Q: Which surface of the target, a polymer-forming cytoskeletal protein from the FCB group, does this nanobody cover?

Target: MQTKEKPTYTIIGTTTVIDGPVHVNGDIIIGGTIKSNIDAKGTVRIPEGGLVDGNIRAKEVHLNGRVTKGIYADEKIVLGIKSEFSGELVTKKLVVEEGAQISGKMQVTEKKANKIIESVNESE

Starting nanobody: QVQLVESGGGLVQPGGSLRLSCAASGFDDLILYMGWYRQAPGKQRELVARFRPGFPPKYADSVKGRFTISGDNAKNTVYLQMNSLKPEDTAVYYCNAYYLDFDDDFREVDYWGQGTQVTVSS

Backbone model:
């Protein structure tokens, strides 16, 4: 029986500032600050204190920190108890935990979030 | 294997000072911040001070100007300098680490030290 492989992930530490776009072929945990857009193939996690000053495109996004622009997740967005979010989000599934501070435009749909913005040609 | 090692508590007269320290070890996860809470008899545990490298510290109003939190991020260690101590500061002081638990679905969780007694009394 083969051992179960864990997903790959990138960790941005709490004191790290990245001043530019980030592309990840996998998962990313953002404990620090990203001053541009993030495009990830997997899950983006922004724990409390993490900041993304840009848009996020991912499979899933779990937020307890702050994002200044839009969140576009193909499968799921979780706005956690400590999150602050004001902007646009698009996803198939949205979870909002008690205590989250949210405002803005929210679109929960069966179509992929990334494709809604750039293309509507992909079928479900 | 995860540990918070606290030191520096004790008995002190009003107006005196104490310095608490707390070192975290065995954390393979991402520690987001560390801090100190306290719990007096019959009261709920309350935040005293919170330390996150690169950010201003956060303090409870009741200790502002008297207590100073600082840290050594390379050692995952925080210190609480407590000056002008009052009888009302008598409590068990708990070191706290707030971290992202990679093994528990990346939940953000608190880990607590064993606590150290601070007693301010004549």
């Amino acid at each position: 029986m083969q051992t179960k492989e864990k997903p790959t992930y990138t960790i941005i530490g709490t004191t790290t500032v990245i001043d530019g776009p980030v592309h990840v072929n996998g998962d990313i945990i953002i404990g620090g600050t990203i001053k541009s857009n993030i495009d990830a193939k997997g899950t983006v996690r922004i724990p409390e204190g993490g900041l993304v000053d840009g848009n996020i495109r991912a499979k899933e996004v779990h937020l307890n920190g702050r994002v200044t622009k839009g969140i576009y997740a193909d499968e799921k967005i979780v706005l956690g108890i400590k999150s602050e979010f004001s902007g646009e989000l698009v996803t198939k599934k949205l979870v909002v935990e008690e205590g989250a501070q949210i405002s803005g435009k929210m679109q929960v749909t069966e179509k992929k979030a990334n494709k809604i913005i750039e293309s509507v040609n992909e079928s479900e | 294997q995860v540990q918070l090692v606290e030191s520096g508590g004790g008995l002190v007269q009003p107006g005196g000072s104490l310095r608490l320290s707390c070192a975290a070890s065995g954390f393979d996860d991402l520690i987001l911040y560390m801090g100190w809470y306290r719990q007096a008899p019959g009261k709920q545990r309350e935040l005293v001070a919170r330390f996150r490298p690169g950010f201003p510290p956060k303090y409870a109003d009741s200790v502002k100007g008297r207590f100073t939190i600082s840290g050594d991020n390379a050692k995952n260690t925080v210190y609480l300098q407590m000056n002008s101590l009052k009888p009302e500061d008598t409590a068990v002081y708990y070191c706290n680490a707030y971290y992202l638990d990679f093994d528990d679905d990346f939940r953000e969780v608190d880990y607590w030290g064993q606590g150290t007694q601070v007693t301010v009394s004549s």

A: It covers a hydrophobic strand patch formed by target Tyr9, Ile11 and Ile29, along with Arg45 and a loop carrying Pro47 and Glu48. Numbering is sequential along each chain, not by an antibody scheme. All structures and outcomes here are computed, not measured. Each mutant is compared with the baseline, the best design so far.

Q: What does p.Arg52Tyr do in the binder's CDR2?

A: The calculation strongly disfavors it. Arg52 hydrogen-bonds to the backbone of target Glu48, whereas the mutant has no reliable pose. A rigid ring probably cannot reproduce arginine's flexible reach.

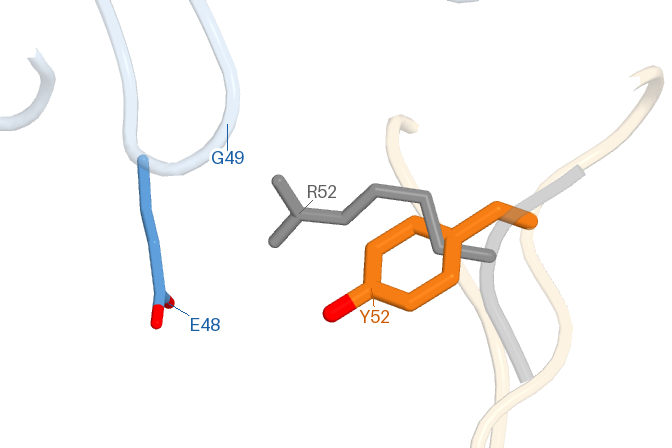
Binder p.Arg52Tyr, old side chain in gray and new in orange, with target Glu48 and Gly49 in blue. Here and below, any dashes link polar atoms that lie close in one sampled model; the text follows the consensus of the predictions, so the two can differ.

Q: And p.Leu100Gln, in CDR3?

A: It is predicted to weaken binding. Leu100 rests against target Ile29, which may suit a polar amide poorly, though glutamine's placement is uncertain.

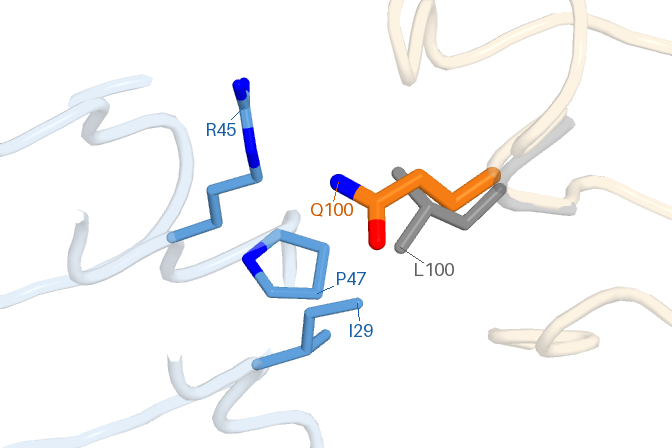
Binder p.Leu100Gln with target Ile29, Arg45 and Pro47.

Q: What about p.Leu30Ile, in CDR1?

A: This mutant is expected to be a much weaker binder. Leu30 contacts target Ile11. Isoleucine branches closer to the backbone, so shape may matter, but there is no dependable pose to confirm it.

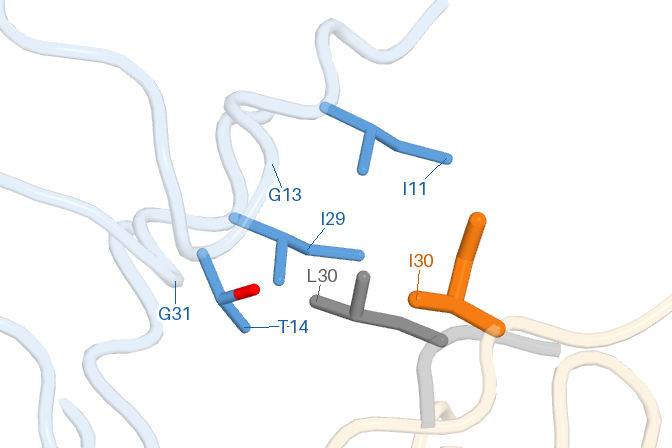
Binder p.Leu30Ile with target Ile11, Thr14 and Ile29.

Q: How do p.Tyr98Asp and p.Phe102Ile fare together in CDR3?

A: The model makes binding far less likely. Tyr98 hydrogen-bonds to target Lys82, and Phe102 covers target Tyr9, Ile11 and Ile29. The smaller replacements may fall short, but their contacts are unresolved and neither can be blamed alone.

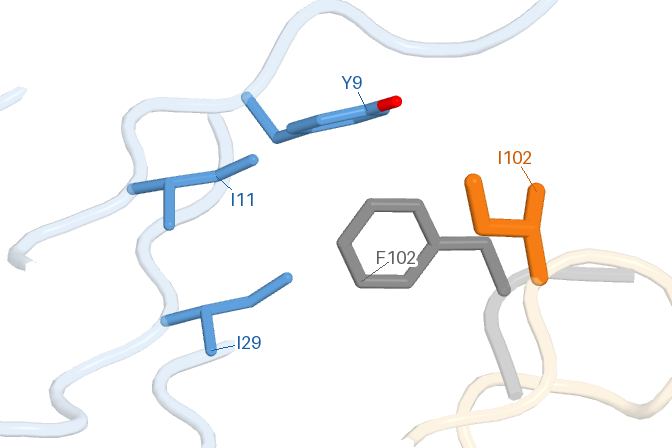
Binder p.Phe102Ile, overlaid on the earlier pose, with target Tyr9, Ile11 and Ile29.

Q: What of p.Leu30Tyr with p.Leu32Arg, in CDR1?

A: The calculation disfavors the pair. The leucines meet target Ile11 and Pro47, respectively. Added bulk or charge may suit those nonpolar partners badly, although the mutant cannot be placed reliably.

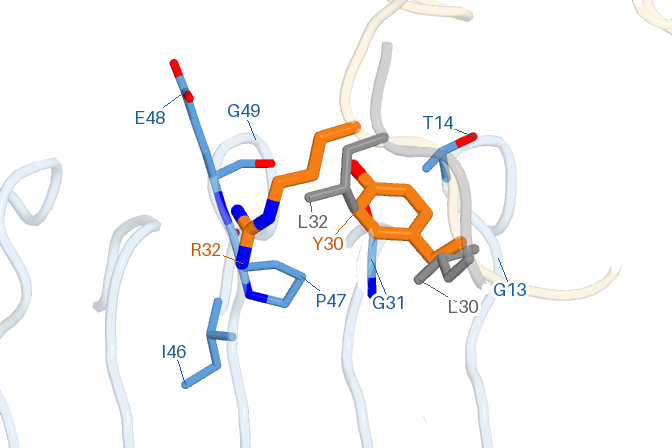
Binder p.Leu30Tyr and p.Leu32Arg, overlaid on the earlier pose, with target Thr14, Pro47 and Glu48.

Q: And p.Asp103Tyr, in CDR3?

A: Predicted binding is much weaker. Asp103 has no consistent target partner and the mutant has no settled pose, so contacts do not explain the loss.

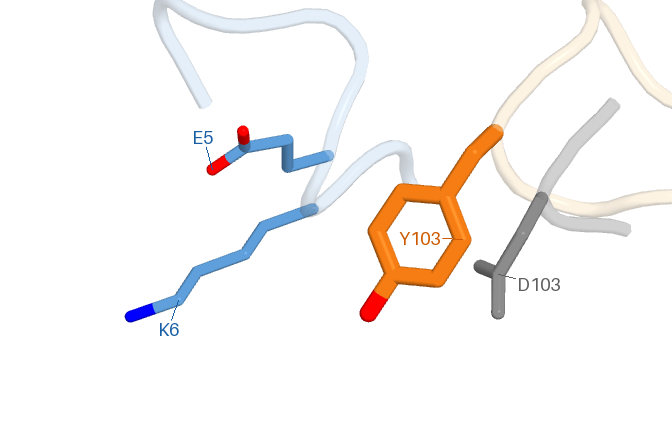
Binder p.Asp103Tyr with target Glu5 and Lys6.

Q: What happens with p.Leu100Lys plus p.Asp103Glu?

A: They are heavily disfavored by the calculation, leaving no trustworthy pose. Lysine brings charge where leucine meets target Ile29, a plausible cost, but the longer acid at binder position 103 could also contribute.

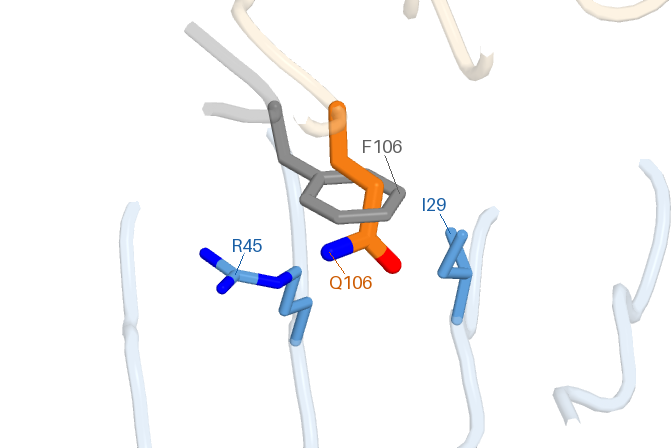
Binder p.Phe106Gln, overlaid on the earlier pose, with target Ile29 and Arg45.

Q: That p.Phe106Gln mutation belongs to the preceding mutant, together with p.Leu30Trp. How does that pair fare?

A: A much weaker binder is expected. Leu30 touches target Ile11, while Phe106, in CDR3, lies against target Ile29 and Arg45. Crowding by tryptophan or loss of the phenyl ring could be responsible; the new contacts are unresolved.

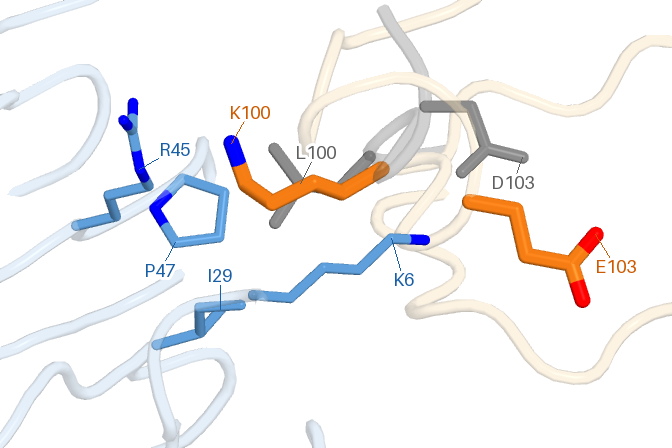
Binder p.Leu100Lys and p.Asp103Glu, overlaid on the earlier pose, with target Lys6, Ile29 and Arg45.

Q: How about p.Leu100Phe with p.Phe102Tyr?

A: By the model, this mutant is far less likely to bind. Both original residues contact target Ile29, with Phe102 also reaching target Tyr9 and Ile11. The patch may lack room for larger groups, though no reliable pose shows this.

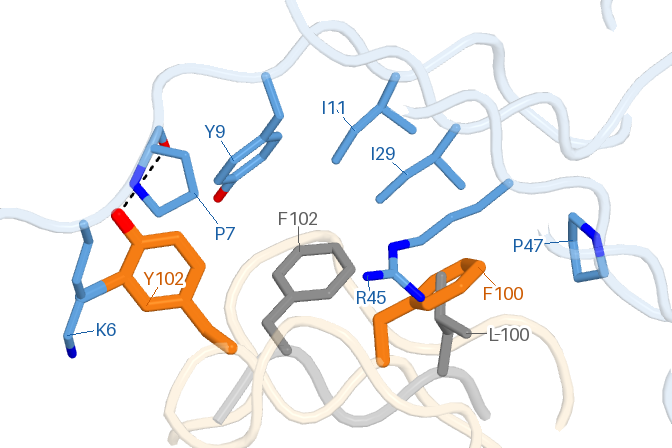
Binder p.Leu100Phe and p.Phe102Tyr with target Tyr9, Ile11 and Ile29.

Q: What does p.Phe55Arg do in CDR2?

A: It is predicted to strengthen binding and becomes the baseline. Phenylalanine only grazes target Gly49, whereas arginine hydrogen-bonds to its backbone, suggesting that this loop suits a donor. Elsewhere, binder Phe102 loses contact with target Tyr9, and binder Glu108 no longer sits near the like charge of target Glu48.

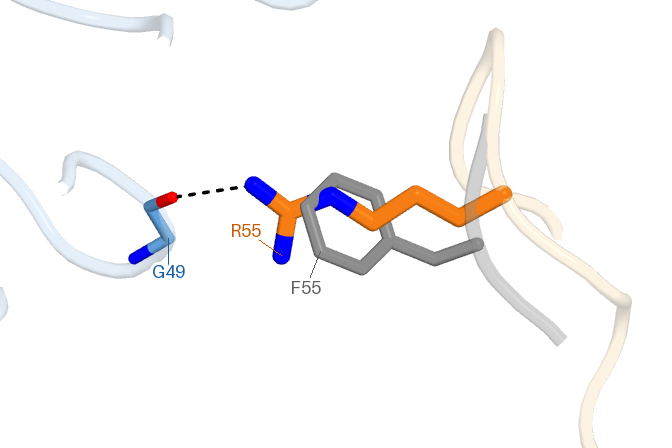
Binder p.Phe55Arg with target Gly49.

Q: On that baseline, what about p.Arg52Lys with p.Phe106Tyr?

A: The calculation strongly disfavors them. Lysine keeps the salt bridge that Arg52 makes with target Glu48 in this baseline, and tyrosine, like Phe106, contacts target Tyr9, Ile29 and Arg45. These unchanged contacts leave the loss unexplained.

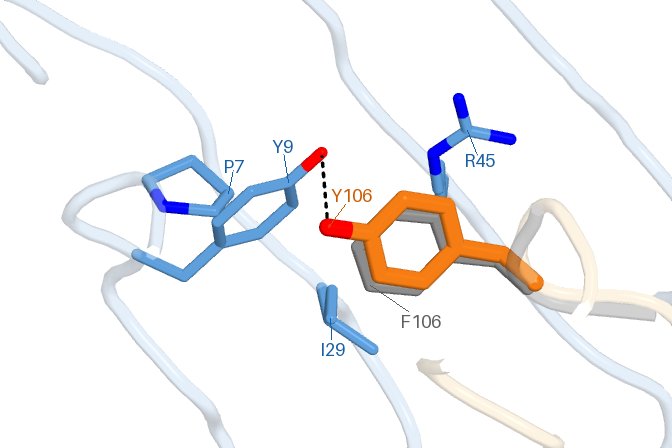
Binder p.Phe106Tyr with target Tyr9, Ile29 and Arg45.

Q: And p.Phe102Gln?

A: It is expected to be a weaker binder. Packing against target Ile11 and Ile29 gives way to a hydrogen bond with target Tyr9. Binder Tyr33 gains a hydrogen bond to target Glu48, and binder Asp105 gains a salt bridge and a backbone hydrogen bond to target Arg45. These polar gains apparently cannot replace the hydrophobic cover.

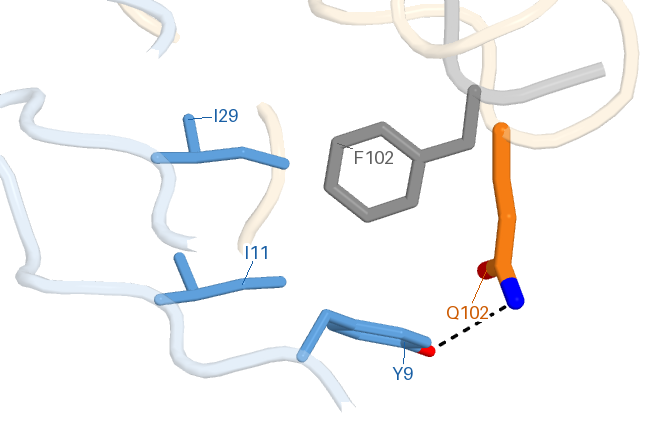
Binder p.Phe102Gln with target Tyr9, Ile11 and Ile29.

Q: What comes of p.Leu30Ser with p.Phe106Trp?

A: Binding is predicted to weaken sharply. In this baseline, Leu30 meets target Thr14 and Phe106 spans target Tyr9, Ile29 and Arg45. Shrinking one or enlarging the other may spoil the fit, but the mutant's pose is uncertain.

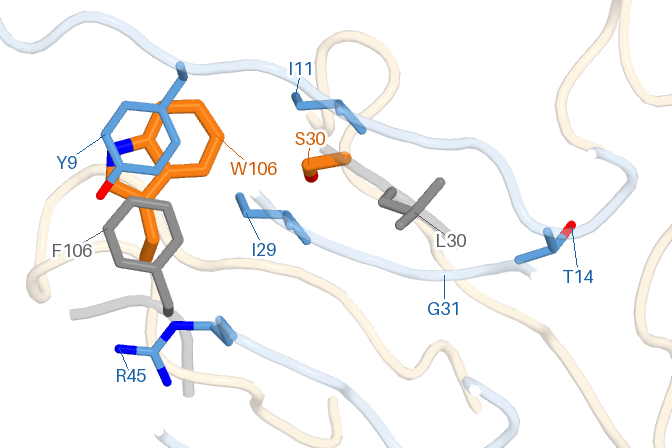
Binder p.Leu30Ser and p.Phe106Trp with target Tyr9, Thr14, Ile29 and Arg45.

Q: What about p.Phe106Asp alone?

A: The model rates it less likely to bind. Aspartate forms salt bridges with target Lys6 and Arg45, still touches Arg45 and adds a backbone hydrogen bond to it. The ring's contacts with target Tyr9 and Ile29 disappear, however, and seem to be worth more.

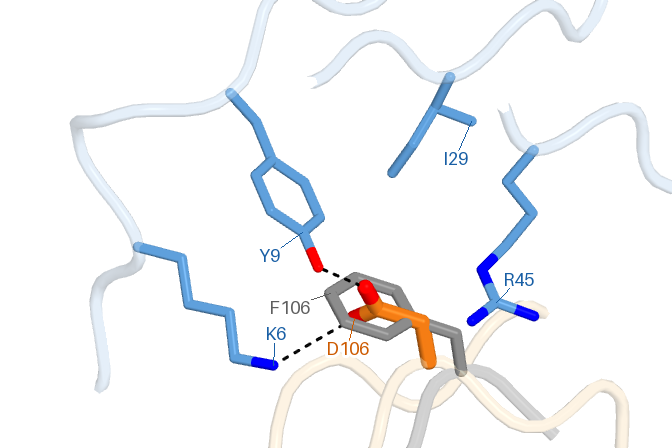
Binder p.Phe106Asp with target Lys6, Tyr9, Ile29 and Arg45.

Q: How do p.Gly54Leu in CDR2 and p.Tyr98His in CDR3 fare?

A: The pair is favored by the calculation, and both join the baseline. Leucine settles against target Thr15, which glycine only brushes. Histidine trades tyrosine's hydrogen bond and packing with target Lys82 for a hydrogen bond to target Glu48. Binder Arg50 takes over the Glu48 salt bridge from binder Arg52, which gains contact with target Thr14 and a hydrogen bond to the backbone of target Gly31. Either mutation, or both, could drive the gain.

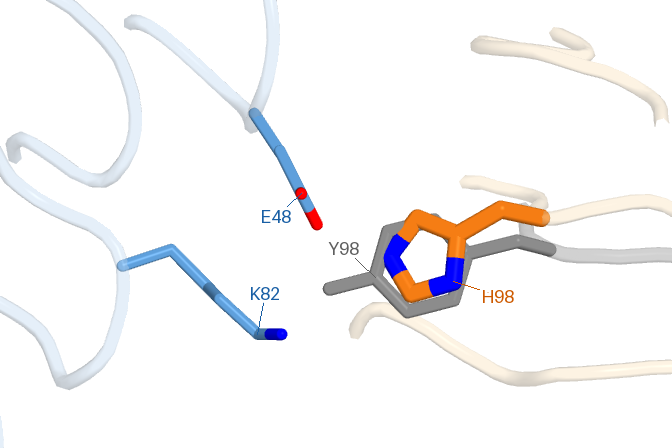
Binder p.Tyr98His with target Glu48 and Lys82.

Q: And p.Ile31Thr in CDR1 with p.Pro53Ser in CDR2?

A: A far weaker binder is expected. Ile31 scarcely reaches target Thr14, while Pro53 rests on target Thr14 and Thr15. Losing proline's packing and rigidity may matter, but the new pose is unresolved and neither mutation is isolated.

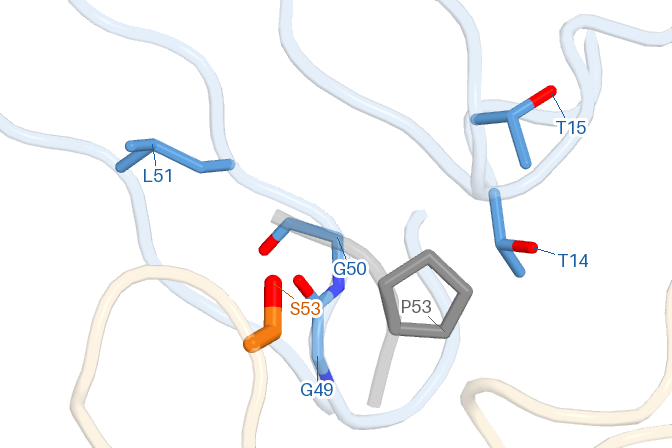
Binder p.Pro53Ser, overlaid on the earlier pose, with target Thr14 and Thr15.

Q: What does p.Tyr33Lys do in CDR1?

A: Predicted binding is essentially unchanged, so the baseline keeps tyrosine. Packing against target Glu48 becomes a salt bridge, but the new lysine sits near the like charge of target Lys82. Binder Arg50 also loses its bridge to Glu48, and binder Arg52 its contact with target Thr14, so the effects may cancel.

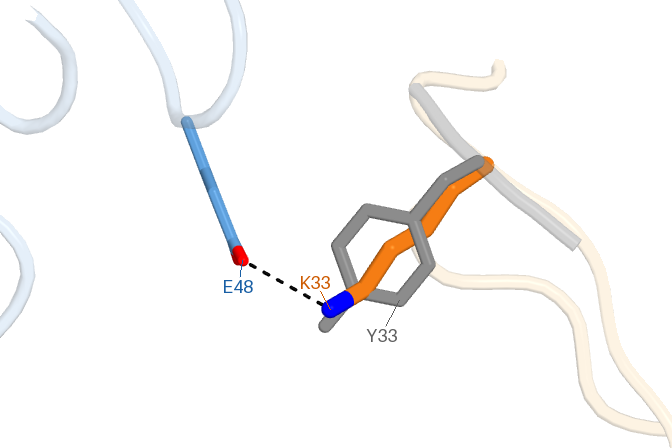
Binder p.Tyr33Lys with target Glu48.

Q: Which design is best overall?

A: The one carrying p.Gly54Leu, p.Phe55Arg and p.Tyr98His. It is expected to bind much more strongly than the start, with moderate confidence in its modelled interface.

Final nanobody: QVQLVESGGGLVQPGGSLRLSCAASGFDDLILYMGWYRQAPGKQRELVARFRPLRPPKYADSVKGRFTISGDNAKNTVYLQMNSLKPEDTAVYYCNAHYLDFDDDFREVDYWGQGTQVTVSS

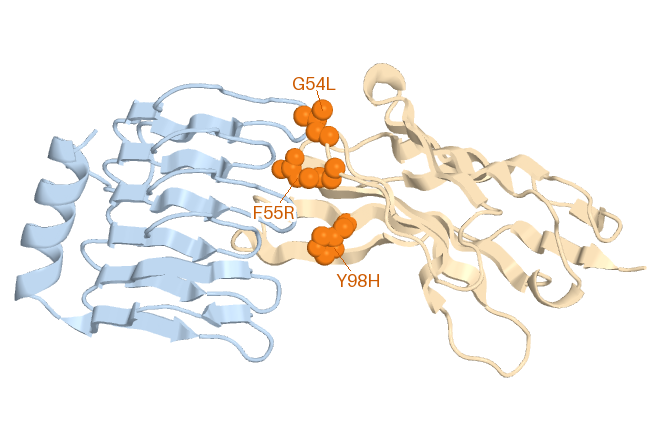
The final complex, with the target pale blue, the binder pale orange and the side chains that differ from the start as orange spheres.

Q: What does this target want from a binder?

A: The predictions favor hydrophobic CDR3 side chains, Leu100, Phe102 and Phe106, around target Ile29, with binder Leu32 on target Pro47. In CDR2 they favor Pro53 and Leu54 against target Thr15, and long hydrogen-bond donors, Arg52 and Arg55, reaching the backbone around target Gly49. Target Glu48 is met by binder Tyr33, Arg50, His98 and Glu108, the last also bonding to target Asn64.

They disfavor polar replacements at binder positions 100, 102 and 106, even where new hydrogen bonds or salt bridges form, and mutants with larger rings there also fare poorly, though only in paired mutations. Binder Leu30, Arg52 and Asp103 are best kept, since every mutant altering them is predicted to bind more weakly.